Biochemist: The target is a GST C-terminal domain-containing protein from Pseudoalteromonas aurantia, possibly just one domain of it: MAGLYAALSTTVFDVDPQKHAHIDTWASMLSIYAFRALITDYIIEIKNPSGPNGELNFEKLKNAQPAVLNTLQTINTQLAERDFLITEQFSLADAIILPILGYHMQLPGDLNLLAEFPNLVKYYQRLSALPFCKGVLHTAKPLN

The starting minibinder is: DEEEDKKKIKEIVEAVINGEATEEDFKILEKIFKKRYDDALKIIIKFLEKNGPYPKSSELVLKFIYLFLSHLLNI

In silico complex, binder last:
Amino acid sequence: MAGLYAALSTTVFDVDPQKHAHIDTWASMLSIYAFRALITDYIIEIKNPSGPNGELNFEKLKNAQPAVLNTLQTINTQLAERDFLITEQFSLADAIILPILGYHMQLPGDLNLLAEFPNLVKYYQRLSALPFCKGVLHTAKPLN
Amino acid sequence: DEEEDKKKIKEIVEAVINGEATEEDFKILEKIFKKRYDDALKIIIKFLEKNGPYPKSSELVLKFIYLFLSHLLNI
Repeated sequence: MAGLYAALSTTVFDVDPQKHAHIDTWASMLSIYAFRALITDYIIEIKNPSGPNGELNFEKLKNAQPAVLNTLQTINTQLAERDFLITEQFSLADAIILPILGYHMQLPGDLNLLAEFPNLVKYYQRLSALPFCKGVLHTAKPLN
Repeated sequence: DEEEDKKKIKEIVEAVINGEATEEDFKILEKIFKKRYDDALKIIIKFLEKNGPYPKSSELVLKFIYLFLSHLLNI
């Protein structure tokens, strides 16, 4: 992660070099821990249910939800009133988290825990409208 | 086996960077990812680190993650 951050700094970052450590810390957290909590332990279970007769494993999902909520709250607190997660520009942190939020947004009913964080929903919608994000989202397939 | 999977991941990431990745490439990546989820992600990131700055690095990262998640979630 640190090397990826440094390699991208001339093309992705248009920000004060003193912010590089902050972006690197968040990119590491998002790519490992947020991905595990939001995708691996949650959305993947929903898409590949391990419950009886191929049904949702509600106990497993309930046990996973505190980590999802804690992760979303951590991201929400960092976002605060910013336009971008870390800096005043689109950064690696935004690039990692946007696809994760996009798939979480598609979860049905009570499984969509992102709905409890309206600022994160607005953040996703705002960044999804950027020309290069809109092009990528057009090619992404929806959850069923 | 592990070394073959790492080689495949690197080839697929290079194809994504060059805009040449296919649906078959992502199916292969999905099979590897189901076996070694954390290792596959780390290999992808390390490969991007070693290949230096990219003219549209943020767009490539966003596109790669979206395409990868689409295949991972079997959508």

Structural biologist: Every structure and effect here is predicted, and none comes from a binding measurement.

Biochemist: Does p.Asn74Ser in the binder damage predicted binding?

Structural biologist: It doesn't; binding is expected to hold about steady. Asn74, in the C-terminal loop, only grazes target Lys47, and serine finds no lasting partner. The pose shifts, but we keep the starting design as the baseline.

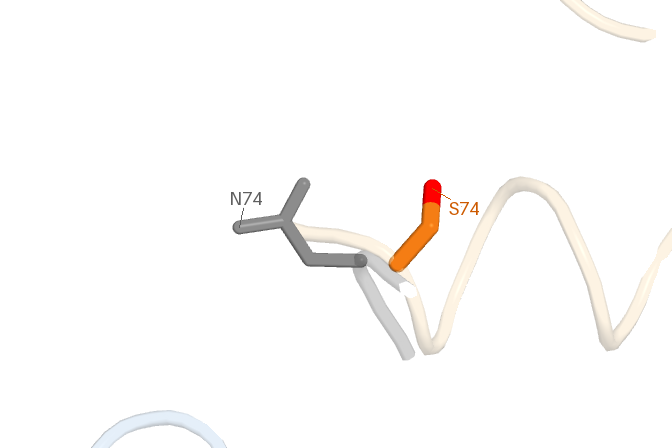
Close-up of p.Asn74Ser, with no target residue near enough to draw; close-ups show old side chains gray, new ones orange and target residues blue. These views use one predicted model apiece and draw its polar contacts as dashes; the discussion ignores those that don't recur across predictions.

Biochemist: Would you call the p.Ile65Phe mutant better, worse or a tie?

Structural biologist: Better, as modelled. Both side chains reach from helix 4 to target Ile96 and Pro99, so the larger ring may fill that hydrophobic patch more fully. The binder also shifts, letting its Tyr54 hydrogen-bond to the backbone of target Phe90. Phe65 joins the baseline.

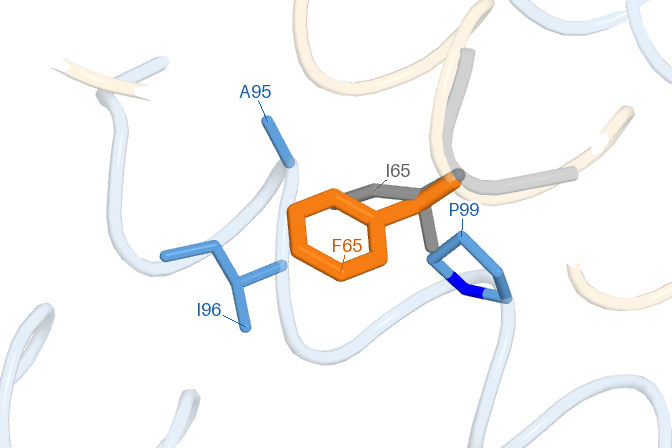
p.Ile65Phe beside target Ala95, Ile96 and Pro99.

Biochemist: Which way, if any, do p.Leu67Asn and p.Leu73Phe together move binding?

Structural biologist: Sharply downward in the prediction, with no reliable placement of the binder. In helix 4, Leu67 only brushes target Thr139, while Leu73 nestles among target Ile39, Ile43, Tyr103 and Leu143. A ring might crowd that pocket, or asparagine might weaken the helix; I can't separate them.

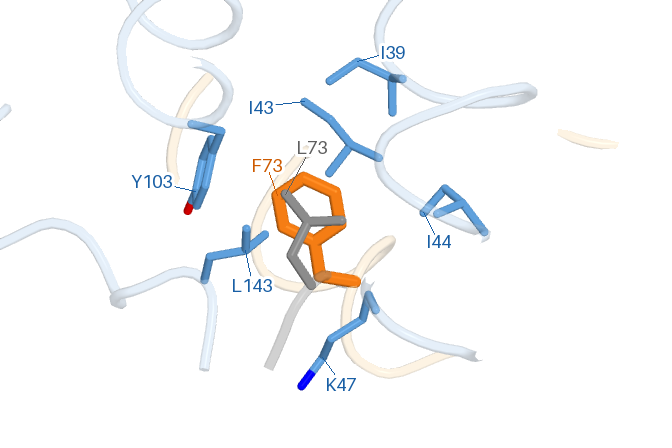
p.Leu73Phe with target Ile39, Ile43, Tyr103 and Leu143.

Biochemist: Does p.Phe33Tyr hurt binding?

Structural biologist: No, predicted binding improves. Phe33, in helix 2, has no stable contact with the target. Tyrosine lies against target Phe35 and hydrogen-bonds to target Thr40, so its hydroxyl plausibly anchors the ring. As the pose adjusts, binder Phe68 and Leu72 also reach that phenylalanine. Tyr33 is carried forward.

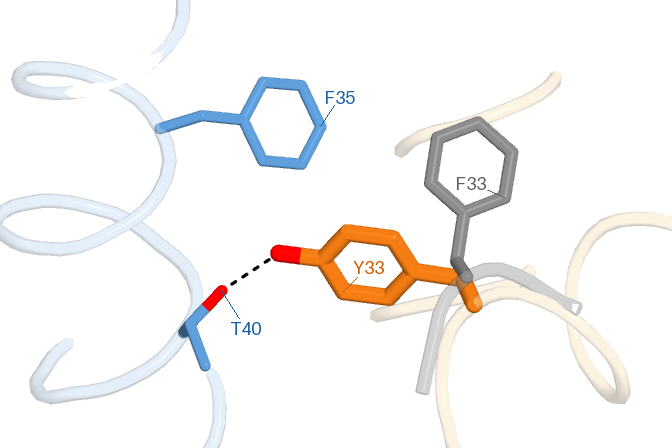
p.Phe33Tyr beside target Phe35 and Thr40.

Biochemist: Is p.Leu41Ile better, worse or a tie?

Structural biologist: Far worse, by prediction. Leu41, in helix 3, rests on target Ile32 and Phe35; isoleucine keeps Phe35 but trades Ile32 for Ser31. Branching nearer the backbone may fit poorly here, though such modest contact changes hardly explain so large a drop.

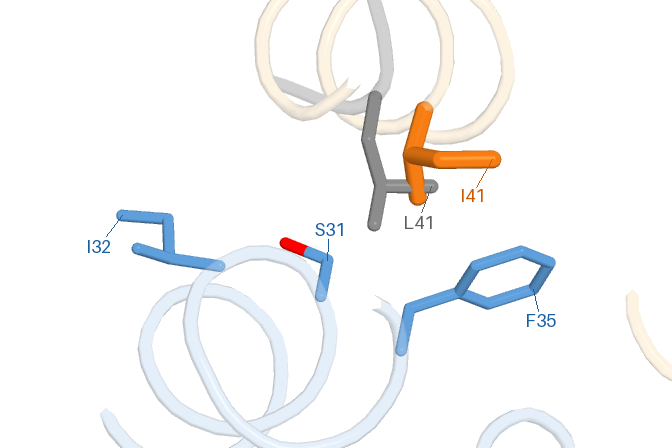
p.Leu41Ile with target Ser31, Ile32 and Phe35.

Biochemist: In what direction does p.Ser58Leu take binding?

Structural biologist: Steeply down, in the model. Ser58, in helix 4, touches target Phe90 and Phe132, whereas leucine meets target Phe90, Ser91 and Leu92. The binder shifts, losing the hydrogen bond from its Tyr33 to target Thr40 and the salt bridge from its Asp38 to target Arg36. Those distant losses may outweigh any local gain.

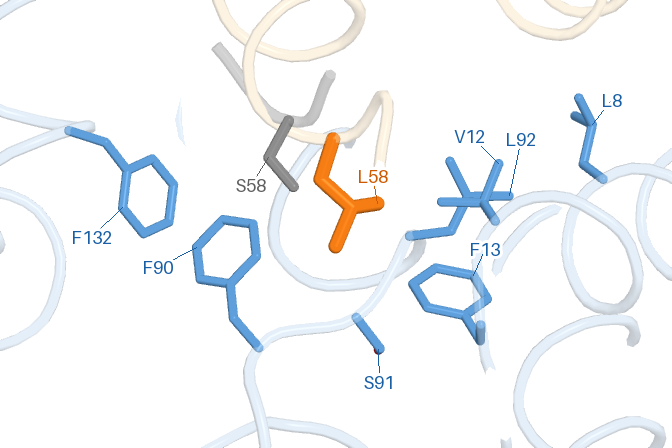
p.Ser58Leu among target Phe90, Ser91, Leu92 and Phe132.

Biochemist: Do p.Leu48Tyr and p.Glu49Thr together damage binding?

Structural biologist: They do; predicted binding suffers badly, and the docking becomes uncertain. In helix 3 of the baseline, Leu48 leans on target Leu92, and Glu49 hydrogen-bonds to target Ser28 despite lying near the like-charged target Asp24. Tyrosine's bulk or the loss of that bond could be responsible.

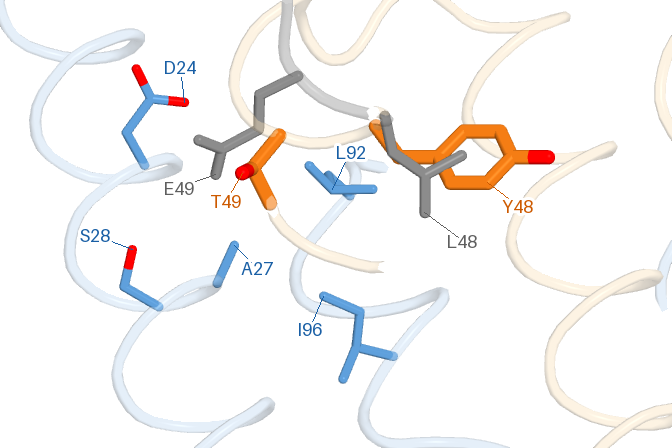
p.Leu48Tyr and p.Glu49Thr with target Asp24, Ser28 and Leu92.

Biochemist: How would you tag p.Ile45Glu: better, worse or tie?

Structural biologist: Much worse, and the prediction settles on no trustworthy arrangement. Ile45, in helix 3, covers target Ser28 and Ile96. Burying a carboxylate against a hydrocarbon side chain strips away its water with little in return, which is a likely cause.

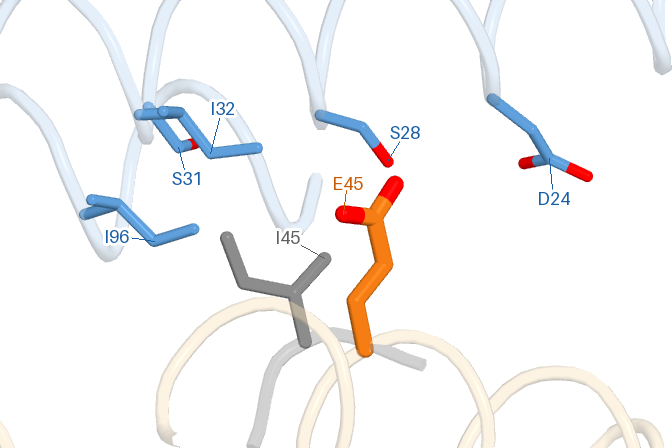
p.Ile45Glu laid onto the earlier design's pose, near target Ser28, Ile32 and Ile96.

Biochemist: Which way does binding go with p.Lys63Ser?

Structural biologist: Far down, as computed. Lysine and serine both touch target Val136 from helix 4, so the local contacts don't explain it. The pose does move, taking binder Tyr37 off target Thr40 and binder Ser58 off target Phe132.

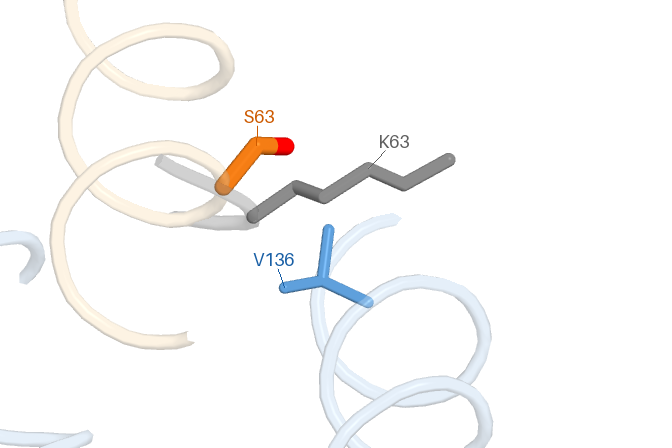
p.Lys63Ser beside target Val136.

Biochemist: Is the combination of p.Ser57Pro and p.Ile75Leu harmful to binding?

Structural biologist: Yes, severely in the prediction, which can't position the binder with confidence. Ser57 has no regular target partner, while the terminal Ile75 contacts target Tyr103 and Leu143. Proline might distort the early part of helix 4, but the terminal substitution could matter too.

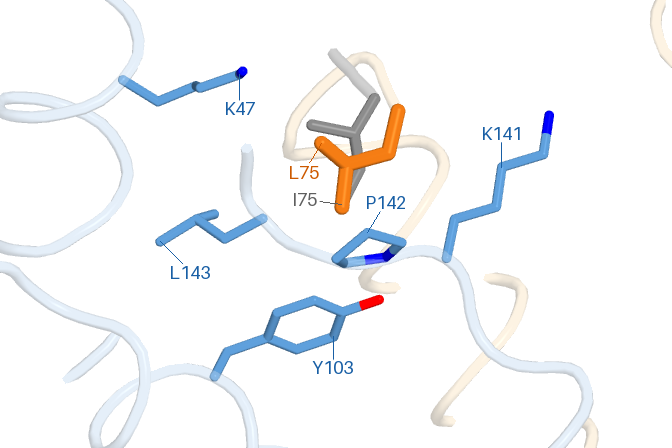
p.Ile75Leu with target Lys47, Tyr103 and Leu143.

Biochemist: Better, worse or a tie for p.Gly52Val with p.Leu69Ile?

Structural biologist: Better, according to the model. Loop position 52 makes no sustained target contact either way. In helix 4, Ile69 keeps leucine's contacts with target Phe35, Ile39, Pro99 and Tyr103 but gives up Ile100. The contacts don't account for the gain, and neither substitution can claim it alone. Both enter the baseline.

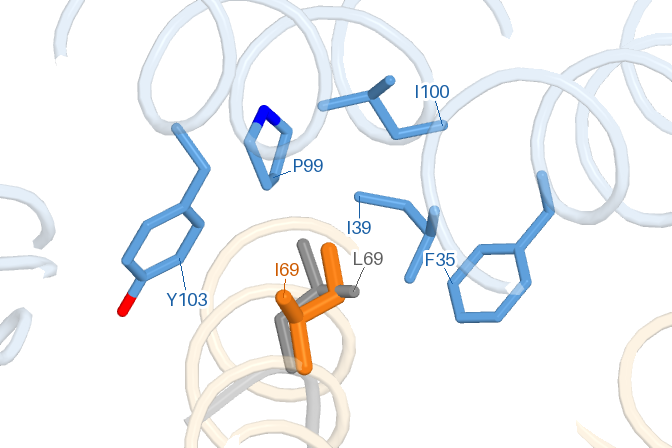
p.Leu69Ile among target Phe35, Ile39, Pro99, Ile100 and Tyr103.

Biochemist: Where do p.Ser70Leu and p.Ile75Phe send binding?

Structural biologist: Downward, in the prediction. Position 70, in helix 4, skims the target with either residue. Ile75 sits against target Tyr103, Lys141 and Leu143, with a backbone hydrogen bond to that lysine; phenylalanine leaves them for target Asn48. Losing that terminal hold may be the cost, though Leu70 could contribute.

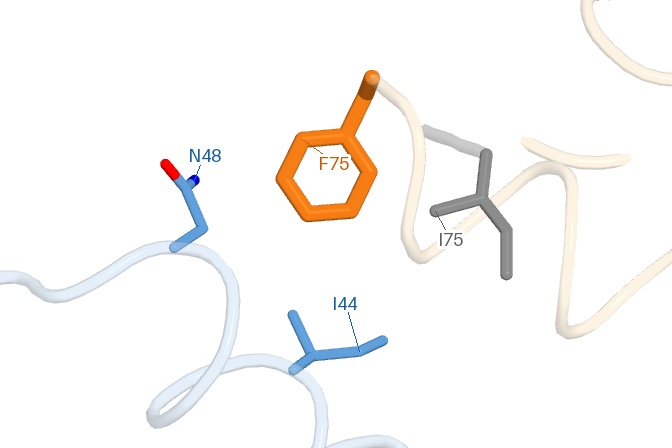
p.Ile75Phe near target Ile44 and Asn48, with the old binder laid onto the new pose.

Biochemist: Does pairing p.Tyr33Leu with p.Lys63Met damage binding?

Structural biologist: It does; modelled binding falls a long way. Leu33 loses both tyrosine's contact with target Phe35 and its hydrogen bond to target Thr40, while Met63 still reaches target Val136. The missing hydroxyl is a reasonable suspect, but replacing Lys63 with serine is costly by itself, so methionine may be too.

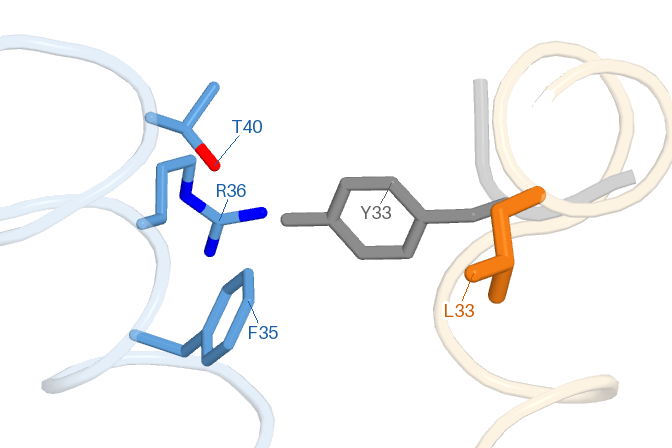
p.Tyr33Leu beside target Phe35, Arg36 and Thr40.

Biochemist: What is the verdict on p.Glu49Pro with p.Pro55Leu: better, worse or tie?

Structural biologist: A predicted tie. Pro49 removes the negative charge near target Asp24 but also the contact with target Leu92. At the start of helix 4, position 55 exchanges target Leu8 for Phe132. Gains and losses may cancel, and the baseline stands.

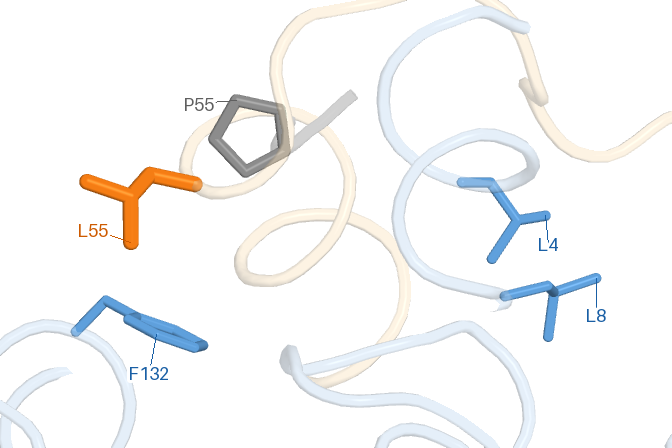
p.Pro55Leu with target Leu4, Leu8 and Phe132.

Biochemist: In what direction do p.Asp38Met and p.Lys63Gly move binding?

Structural biologist: Strongly downward, as predicted. Loop residue Asp38 hardly reaches target Ile32, and methionine settles against it, but Gly63 nearly lets go of target Val136. Binder Tyr33 and Leu41 lose target Phe35, and the tyrosine's hydrogen bond goes too. Glycine might loosen helix 4, though either substitution could be the cause.

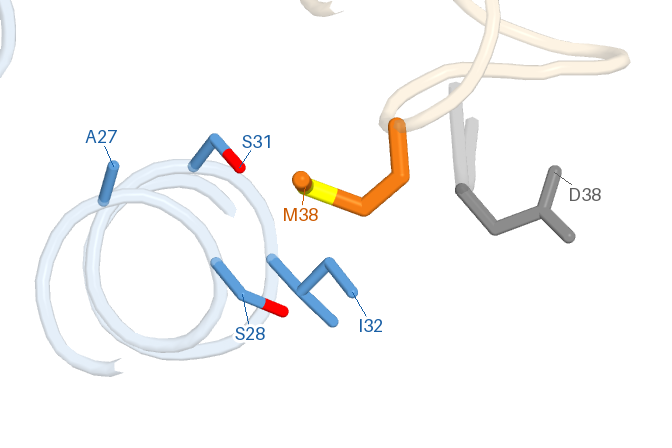
p.Asp38Met near target Ser28, Ser31 and Ile32, with the old binder laid onto the new pose.

Biochemist: Does p.Ser58Tyr impair binding?

Structural biologist: Yes, expected binding suffers. Serine now touches only target Phe90, and tyrosine adds Ser91 and Leu92. However, binder Glu49 loses target Leu92 and binder Glu59 loses target Phe132. As with leucine earlier, a larger side chain here seems to gain contact at the expense of other positions.

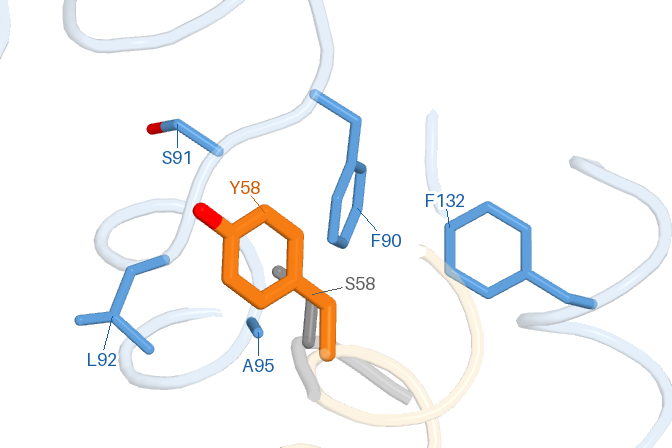
p.Ser58Tyr among target Phe90, Ser91, Leu92 and Phe132.

Biochemist: Is p.Lys42Gln with p.Ser58Leu better, worse or a tie?

Structural biologist: Better, in the prediction. Lys42, in helix 3, only skirts target Ser28 and Ser31; glutamine rests on the first and hydrogen-bonds to the second. Leu58 again meets target Phe90, Ser91 and Leu92, and this time binder Tyr33 keeps its hydrogen bond. Both are carried forward.

Leucine alone fares badly on the earlier baseline, so context apparently matters. Gln42 may steady the pose, but Val52 and Ile69 are also new since that mutant.

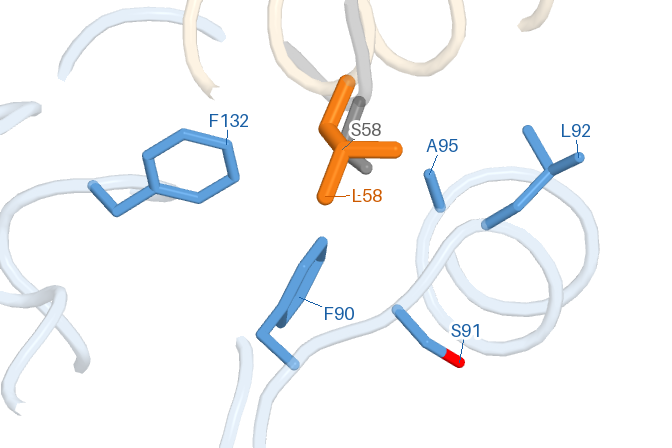
p.Ser58Leu with target Phe90, Ser91, Leu92 and Ala95.

Biochemist: Which way do p.Ile45Glu and p.Tyr66His push binding?

Structural biologist: Well down, by prediction. Glu45 abandons target Leu92 and Ile96 for Leu4, and binder Gln42 loses both target serines. His66, in helix 4, retains tyrosine's contacts with target Pro99, Tyr103, Leu137 and Ala140 and adds hydrogen bonds. Glutamate is the likelier culprit, given its effect alone, but histidine isn't tested separately.

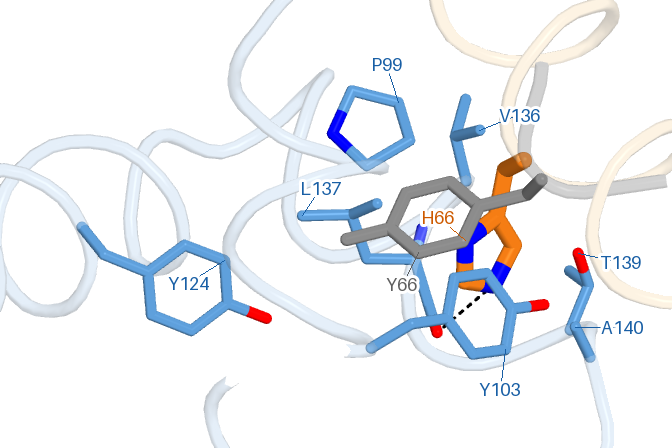
p.Tyr66His with target Pro99, Tyr103, Leu137 and Ala140.

Biochemist: Which design comes out best overall?

Structural biologist: The one carrying p.Phe33Tyr, p.Lys42Gln, p.Gly52Val, p.Ser58Leu, p.Ile65Phe and p.Leu69Ile. It is predicted to bind far better than the start, with a confidently modelled interface: DEEEDKKKIKEIVEAVINGEATEEDFKILEKIYKKRYDDALQIIIKFLEKNVPYPKSLELVLKFFYLFISHLLNI

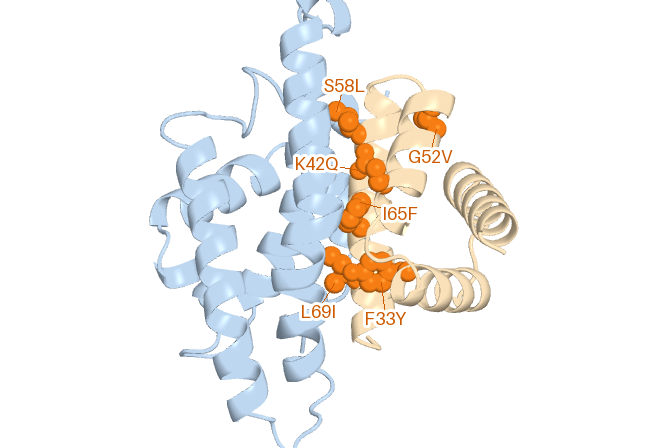
The final complex, with the target pale blue, the binder pale orange and side chains that differ from the start as orange spheres.

Biochemist: So what does this target want from a binder?

Structural biologist: The predictions favor a largely hydrophobic face on helix 4. Binder Val61, Leu62, Phe65 and Tyr66 cover the surface around target Ala95, Ile96 and Pro99, with the ring preferred over isoleucine at 65. Binder Ile69, Leu72 and Leu73 extend that face across target Phe35, Ile39, Ile44 and Tyr103. From helix 3, binder Leu41 and Ile45 add aliphatic contacts.

They also favor well-placed, uncharged hydrogen-bonding groups: binder Tyr33 toward target Thr40 and, in combination with Leu58, binder Gln42 toward target Ser31. Lys63 and Ile75 are worth keeping, though the evidence for the latter comes only from paired substitutions.

The models disfavor a negative charge at binder position 45, isoleucine at 41 and tyrosine at 58. Leucine at 58 is favored only in the company of other substitutions, so any added bulk should be judged by what happens across the whole interface.